Mutating a nanobody against a bacterial HAD-superfamily hydrolase

The target was a HAD-superfamily hydrolase from Bacteroidota, possibly a single domain of the protein, with this sequence: MNKDVKAIVFDLGGVLLDLDFQKTFHAMSEVLQMEFSPENISDETNNLLAEYEKGKVRTETLIWHLQRLNKEVIVPEPSAMIMAWNAMLVGFKQSKLDILKQLKMDYRLYLLSNTNELHLKRIDQILLEQYHIQDFEGAFFDKAYYSHLIGMRKPDSEIYHFVTQDIGISPEKILFIDDNVANISAAEQYGWQTILYDVNTDLADNLQHRLKFL

The starting nanobody, numbered sequentially along its chain, was: QVQLQESGGGLVQAGGSLRLSCAASGRGGVFLNWGWFRQAPGKEREFVTAINLLKDSTNYADSVKGRFTISRDNAKNTAYLQMNSLKPEDTAVYYCAGTYSKNGFSGGSYDYWGQGTQVTVSS

Folding the sequences together gives this model.
């Protein structure tokens, strides 16, 4: 138990935002008329996706590449590709947003997300549709760090250093919540406190075991 | 979208001081490098100074070393340029810039630019 937490850093996908990767794999497979799955993605495509997540690849370049993965069919429309790409973004539970509102009263809150331009745009639309929220960052966080905007991603050590320096709080006073083991392991190595979040459990319960009662 | 806004420019006598501020607003206004550039009439825009978030990577053009100091306030997403012992040759439009690139020396590495603020140093 550590009572000296001053800042909480949240992952977005899986932690605050519900994801269903199978929806994107299925939708991409239908649009491309080929199997699109983690097992069948080429090294070239994986490298491009990683660079897209770091903002090193333009959206048009990514879409152009994805549209042409199956050379045996007519190139799908860009809009169909974008819809398939975004299909995994399910939505936000009110209970998780309520936790953020409560924690904001006692802690500095930050978002640290491996994401991309297309997903972030769609996430904005989802928040507007579900909750009439137009300024997600301003409503819930002191700052948000998006991999494609800063050119760094989890679990690379540089992003933990960057965020720590920008926040200006000692690493041991930062609590990081993420559902990915590699991201958590890298944060621990840097010196952050961590919660490896199991998406099948209640987020509030996980936080209450680590933090002062709200 | 990120917007950069300079302030603090104006007219000052030689030997005087000015402090420029540059505030970032909008999503992604957290930069690895802040830079200041200037452009005198009829000349190309030139590097003045940059500050790297990770510290110890402040760099100054030779013409301003010892007279100008760059700093930043991360909580306010703001960079500052303290200009002391101003000379008439410091007269220029001063631009702030921000980038996520590790290279802070080249104007080509900067993604976001302010509209500029005029600094005029009279004799």

All structures and binding outcomes described here were computer predictions, not measurements.

The first design changed the nanobody's leucine 32 to isoleucine in CDR1 and leucine 53 to isoleucine in CDR2, and predicted affinity was essentially unchanged. Isoleucine is as large and hydrophobic as leucine but branches closer to the backbone. Ile32 kept the leucine's contact with the target's Phe162 and also reached Met152, while Ile53 lay against Phe162, Gln165 and Asp166 just as Leu53 had. Next to it, the nanobody's Leu54 traded its packing against the target's His161 for a backbone hydrogen bond to that residue. These small adjustments brought no net benefit, and the starting nanobody remained the parent sequence, the best so far and the basis for the next mutations.

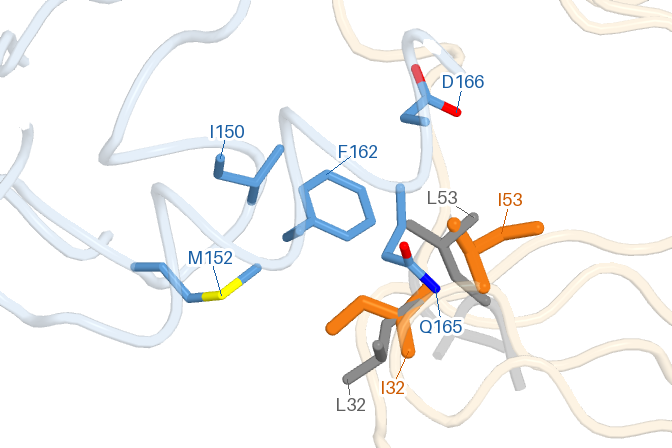
Leucine 32 to isoleucine and leucine 53 to isoleucine near the target's Met152, Phe162, Gln165 and Asp166, with old side chains in gray, new ones in orange and target residues in blue. Only one of the repeated predictions is pictured each time, with dashes for its possible hydrogen bonds; the text counts only contacts that most of the models share.

The next design combined arginine 27 to serine in CDR1 with leucine 54 to valine in CDR2. Predicted affinity decreased sharply, and the calculation could not place the nanobody reliably on the target. Arg27 had formed salt bridges with the target's Asp124 and Glu137 while resting against Leu120, Tyr146 and Leu149. Serine has neither the charge nor the length for this, and valine offers less surface than the leucine that had touched His161 and Phe162. Either loss could have mattered, and both mutations were dropped.

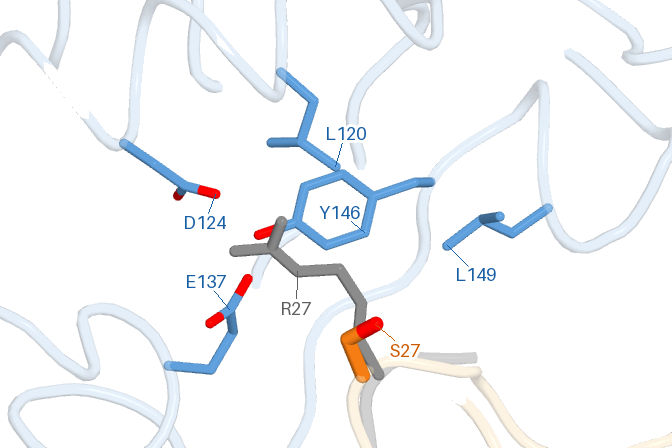
Arginine 27 to serine, laid onto the parent's pose, with the target's Leu120, Asp124, Glu137, Tyr146 and Leu149.

Changing valine 30 to leucine in CDR1 was strongly disfavored by the calculation, which found no dependable binding arrangement. Val30 had sat between Lys143 and Tyr145, on a strand of the target, and Phe162, on a helix. Leucine is only one carbon larger and just as hydrophobic, so the result suggested a site with strict requirements for size and shape. Valine was retained.

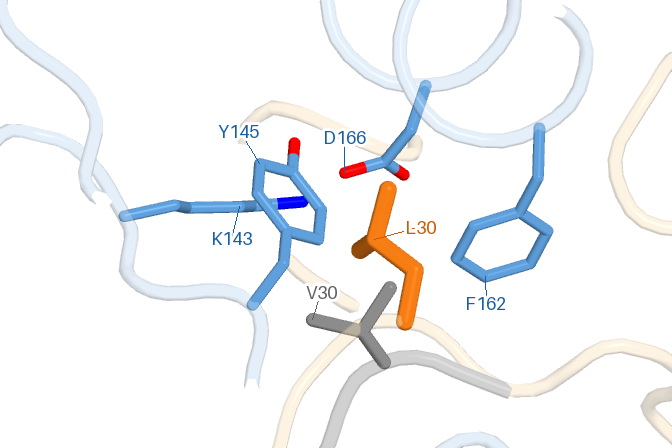
Valine 30 to leucine, superposed on the parent's pose, beside the target's Lys143, Tyr145, Phe162 and Asp166.

Glycine 29 to alanine in CDR1, together with leucine 53 to isoleucine, raised predicted affinity by a large margin. Neither glycine nor alanine at position 29 touched the target consistently, and Ile53 met the same Phe162, Gln165 and Asp166 as the leucine. The differences appeared elsewhere. In the nanobody's framework, Arg72 gained a salt bridge to the target's Asp166, and Asn74 gave up a backbone hydrogen bond to Lys143 while gaining contact with Ile167. The nanobody's Leu54 acquired a backbone hydrogen bond to His161, and its Val30 lost touch with Phe162.

Alanine restricts a backbone more than glycine does, so it may have steadied CDR1 in a useful shape. That Ile53 had brought no gain when paired with Ile32 fitted this reading, but Ala29 was never tested alone and the credit belonged to the pair. This design became the parent sequence.

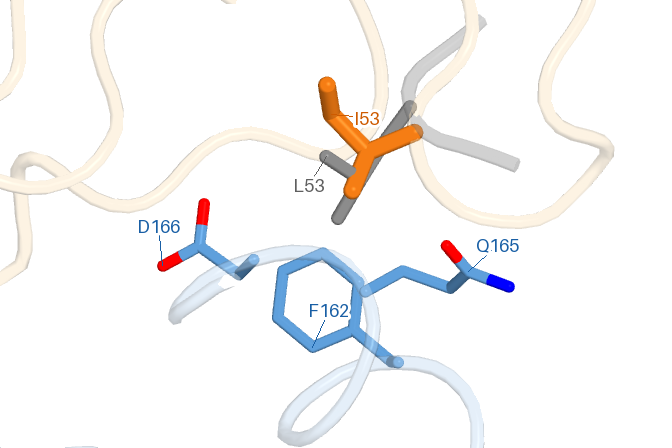
Leucine 53 to isoleucine beside the target's Phe162, Gln165 and Asp166.

On this new parent, arginine 27 to histidine was predicted to impair binding severely, leaving no trustworthy model of the complex. Histidine is shorter than arginine and mostly uncharged at neutral pH. It was therefore unlikely to maintain the salt bridges to the target's Asp124 and Glu137, even if its ring could lie against Tyr146 or Leu149. The parent sequence stayed as it was.

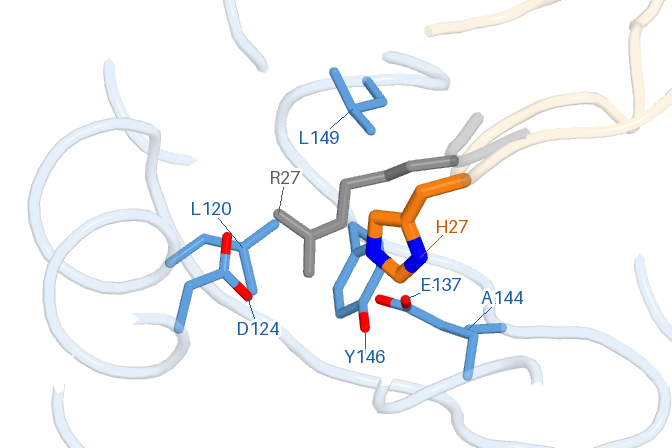
Arginine 27 to histidine, laid onto the parent's pose, among the target's Leu120, Asp124, Glu137, Tyr146 and Leu149.

Arginine 27 to serine was then made by itself, and predicted affinity was far lower. Again the nanobody had no well-defined position on the target. Serine was enough to do this with Leu54 intact, so the earlier double mutation could be explained without blaming Val54. A small hydroxyl side chain presumably left the target's acidic residues without a partner and its neighboring hydrophobic surface uncovered. The mutation was discarded.

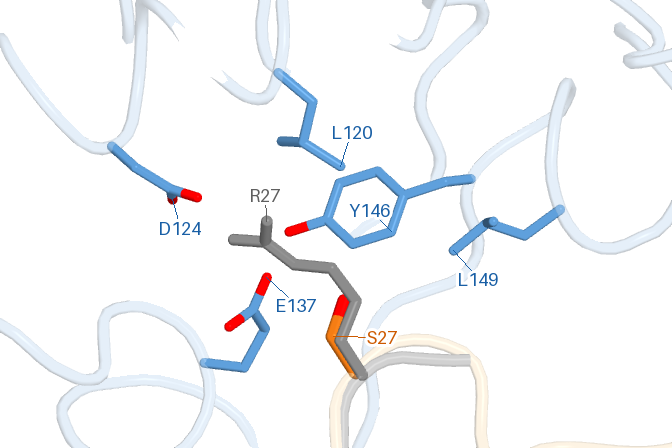
Arginine 27 to serine on the parent's pose, facing the target's Leu120, Asp124, Glu137, Tyr146 and Leu149.

In CDR3, tyrosine 100 to valine was computed to be favorable. The tyrosine had packed against the target's helical residues Leu149 and Ile150, whereas valine only grazed them, and the nanobody's Lys102 also lost its salt bridge to Glu158. In exchange, the nanobody's Val30 gained contact with Ile150 and recovered its contact with Phe162. One plausible interpretation was that removing the bulky ring let CDR1 settle more closely into this hydrophobic surface. A residue can touch the target and still not be the best occupant of its position. Val100 joined Ala29 and Ile53 in the parent sequence.

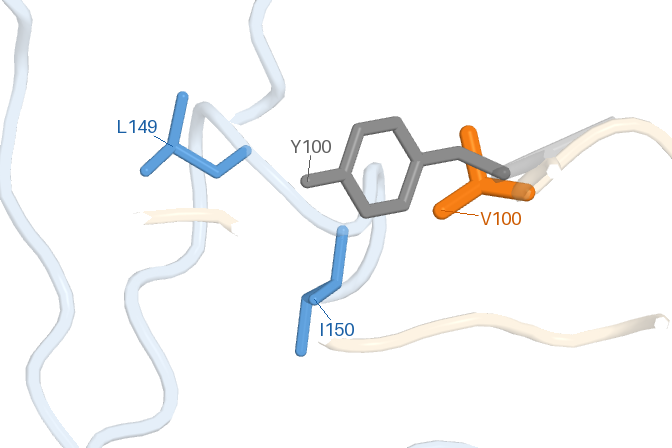
Tyrosine 100 to valine next to the target's Leu149 and Ile150.

With isoleucine 53 to glutamate, predicted affinity decreased. Glu53 still lay against the target's Phe162 and Asp166, but it no longer touched Gln165, and it brought a negative charge close to that of Asp166. The framework suffered too, as Arg72 lost a hydrogen bond to the backbone of the target's Gln165 and Asn74 came away from Ile167. Charge repulsion and the loss of a hydrophobic side chain probably loosened this side of the interface. Isoleucine was kept.

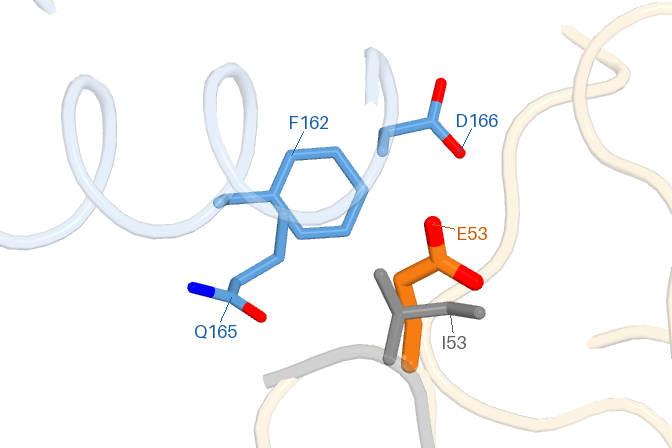
Isoleucine 53 to glutamate with the target's Phe162, Gln165 and Asp166.

A design pairing phenylalanine 31 to tryptophan in CDR1 with isoleucine 53 to threonine was computed to be highly unfavorable, and it yielded no convincing complex. Phe31 had only brushed the target's Phe162, so its contacts offered little explanation, although a larger ring might have disturbed the loop. Threonine keeps the branching of isoleucine but is smaller and more polar, which could have weakened packing on Phe162, Gln165 and Asp166. The two effects could not be separated, and neither mutation was carried forward.

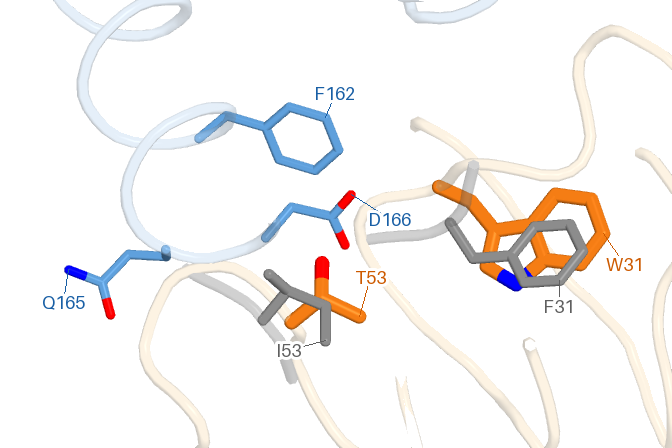
Phenylalanine 31 to tryptophan and isoleucine 53 to threonine near the target's Phe162, Gln165 and Asp166.

Arginine 27 to leucine caused a steep fall in predicted affinity, with no reliable placement of the nanobody. In principle leucine suits the target's Leu120, Tyr146 and Leu149, but it has nothing to offer Asp124 and Glu137. Hydrophobic character alone was apparently insufficient here, and the parent kept its arginine.

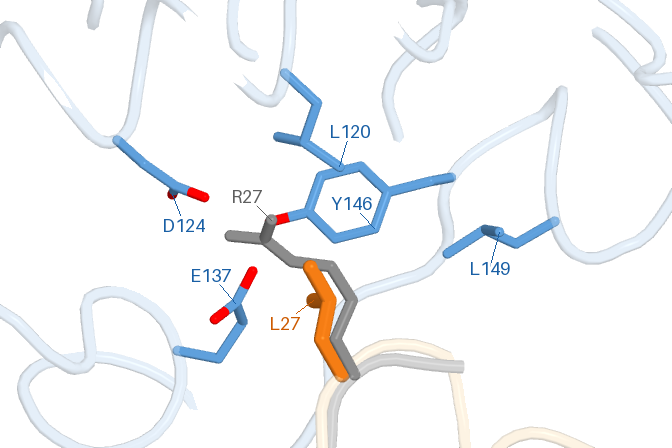
Arginine 27 to leucine, superposed on the parent's pose, with the target's Leu120, Asp124, Glu137, Tyr146 and Leu149.

The calculation heavily disfavored arginine 27 to phenylalanine combined with valine 30 to isoleucine, and the binding arrangement became uncertain. Phenylalanine could not form the arginine's salt bridges, and isoleucine added bulk where Val30 fitted among the target's Lys143, Tyr145, Ile150 and Phe162. Since replacing Arg27 had been so damaging by itself, this design said little about Ile30. Both mutations were set aside.

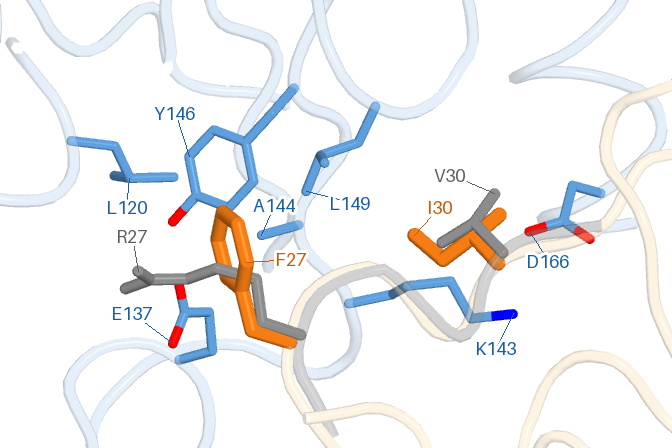
Arginine 27 to phenylalanine and valine 30 to isoleucine, laid onto the parent's pose, near the target's Leu120, Glu137, Lys143, Tyr146 and Leu149.

For arginine 27 to glutamine with leucine 54 to serine, predicted affinity was much lower and no credible complex emerged. Glutamine can donate hydrogen bonds, but it is neutral and shorter than arginine, making it a doubtful partner for the target's Asp124 and Glu137. Serine could in principle have kept the backbone hydrogen bond to His161, though hardly the leucine's packing on His161 and Phe162. The share of each mutation was unknown, and the parent sequence was unchanged.

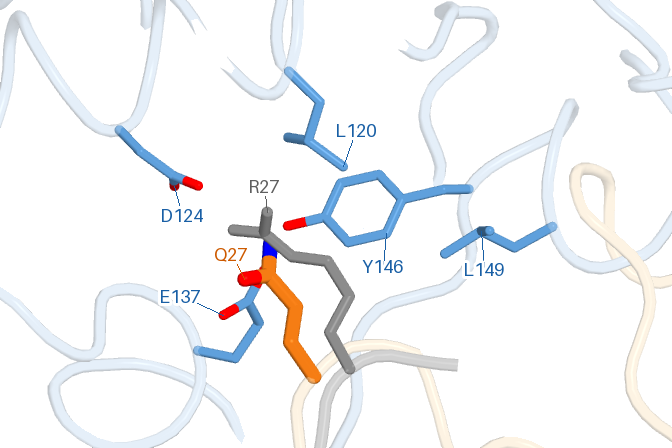
Arginine 27 to glutamine on the parent's pose, beside the target's Leu120, Asp124, Glu137, Tyr146 and Leu149.

Arginine 27 to threonine and leucine 54 to arginine were together predicted to impair binding greatly, again without a dependable bound structure. Threonine, like serine, is short and uncharged. The new arginine lay in another loop, at the position facing the target's His161 and Phe162, and was unlikely to replace what had been lost at Asp124 and Glu137. Whether Arg54 would be tolerated alone remained open, and neither mutation was kept.

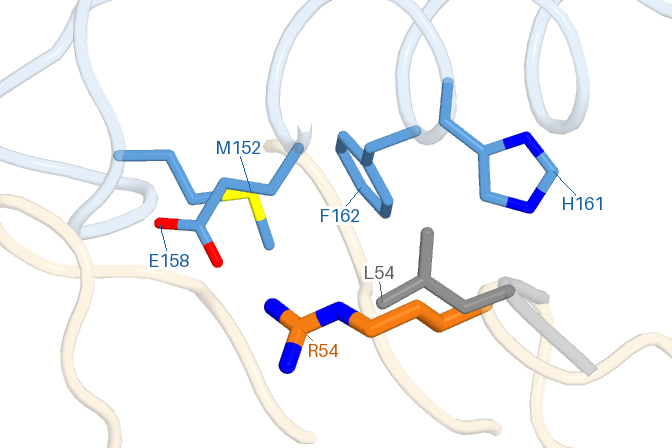
Leucine 54 to arginine, laid onto the parent's pose, with the target's Met152, Glu158, His161 and Phe162.

When leucine 32 to isoleucine was combined with leucine 54 to tyrosine, predicted affinity increased. Ile32 again added the target's Met152 to its contact with Phe162. Tyr54 preserved the backbone hydrogen bond to His161 and the packing on His161 and Phe162, and its longer side chain extended along that helix to Glu158. The nanobody's Lys102 regained its salt bridge to Glu158, and Arg72 formed a hydrogen bond to the backbone of Asp166, although it also came near the positively charged Lys143. A broad aromatic ring plausibly covered the helix better than leucine, but neither mutation was tested alone. Both entered the parent sequence.

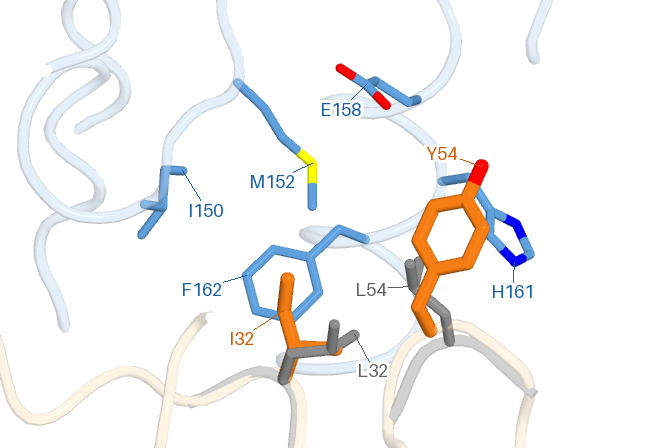
Leucine 32 to isoleucine and leucine 54 to tyrosine with the target's Ile150, Met152, Glu158, His161 and Phe162.

Valine 30 to histidine, made with aspartate 56 to asparagine in CDR2, lowered predicted affinity substantially. His30 still touched the target's Lys143, Tyr145 and Phe162 and even added a hydrogen bond to the backbone of Ala144. However, it lost Ile150, and the nanobody's framework residue Asn77 lost its hydrogen bond to Lys143. Position 56 made only glancing contact with Gln165 before and after. Histidine was thus the likelier cause, in keeping with the poor tolerance for leucine at position 30, although Asn56 could not be ruled out. The design was not adopted.

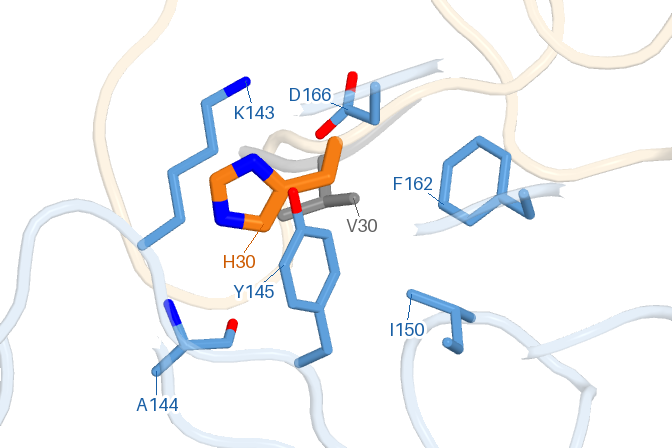
Valine 30 to histidine among the target's Lys143, Ala144, Tyr145, Ile150 and Phe162.

The best design overall carried Ala29, Ile32, Ile53, Tyr54 and Val100. Its predicted affinity was far higher than that of the starting nanobody, and its interface was modelled with confidence. Its sequence was: QVQLQESGGGLVQAGGSLRLSCAASGRGAVFINWGWFRQAPGKEREFVTAINIYKDSTNYADSVKGRFTISRDNAKNTAYLQMNSLKPEDTAVYYCAGTVSKNGFSGGSYDYWGQGTQVTVSS

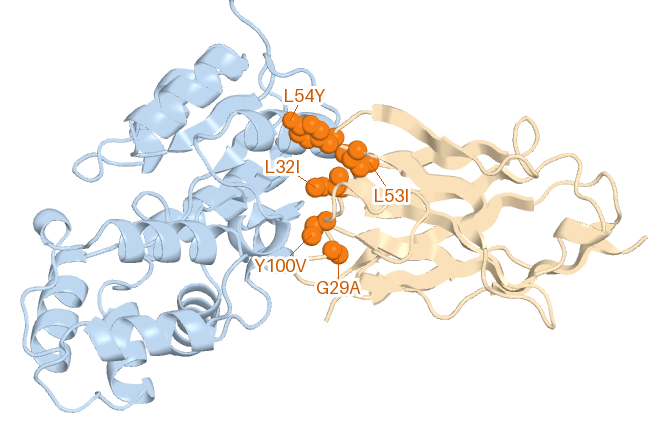
The whole final complex, with the target in pale blue, the nanobody in pale orange and the side chains that differ from the start as orange spheres.

The predictions favored, above all, arginine at nanobody position 27, where a long, positively charged side chain could pair with the target's Asp124 and Glu137 while lying against Leu120, Tyr146 and Leu149. Every design that replaced it fared much worse, though lysine was not tried. At position 30 they favored a compact valine between the target's Lys143, Tyr145, Ile150 and Phe162. Around Phe162 they favored hydrophobic or aromatic side chains, with isoleucine at 32 and 53 and tyrosine at 54 in the best design. Valine was preferred to tyrosine at 100, and alanine at 29 was favored in combination with Ile53. Polar support came from the nanobody's Arg72, Asn77 and Lys102, which met the target's Asp166, Lys143 and Glu158, respectively. The changes to avoid, according to the calculations, were removing Arg27, enlarging residue 30 and placing a negative charge at 53, next to the target's Asp166.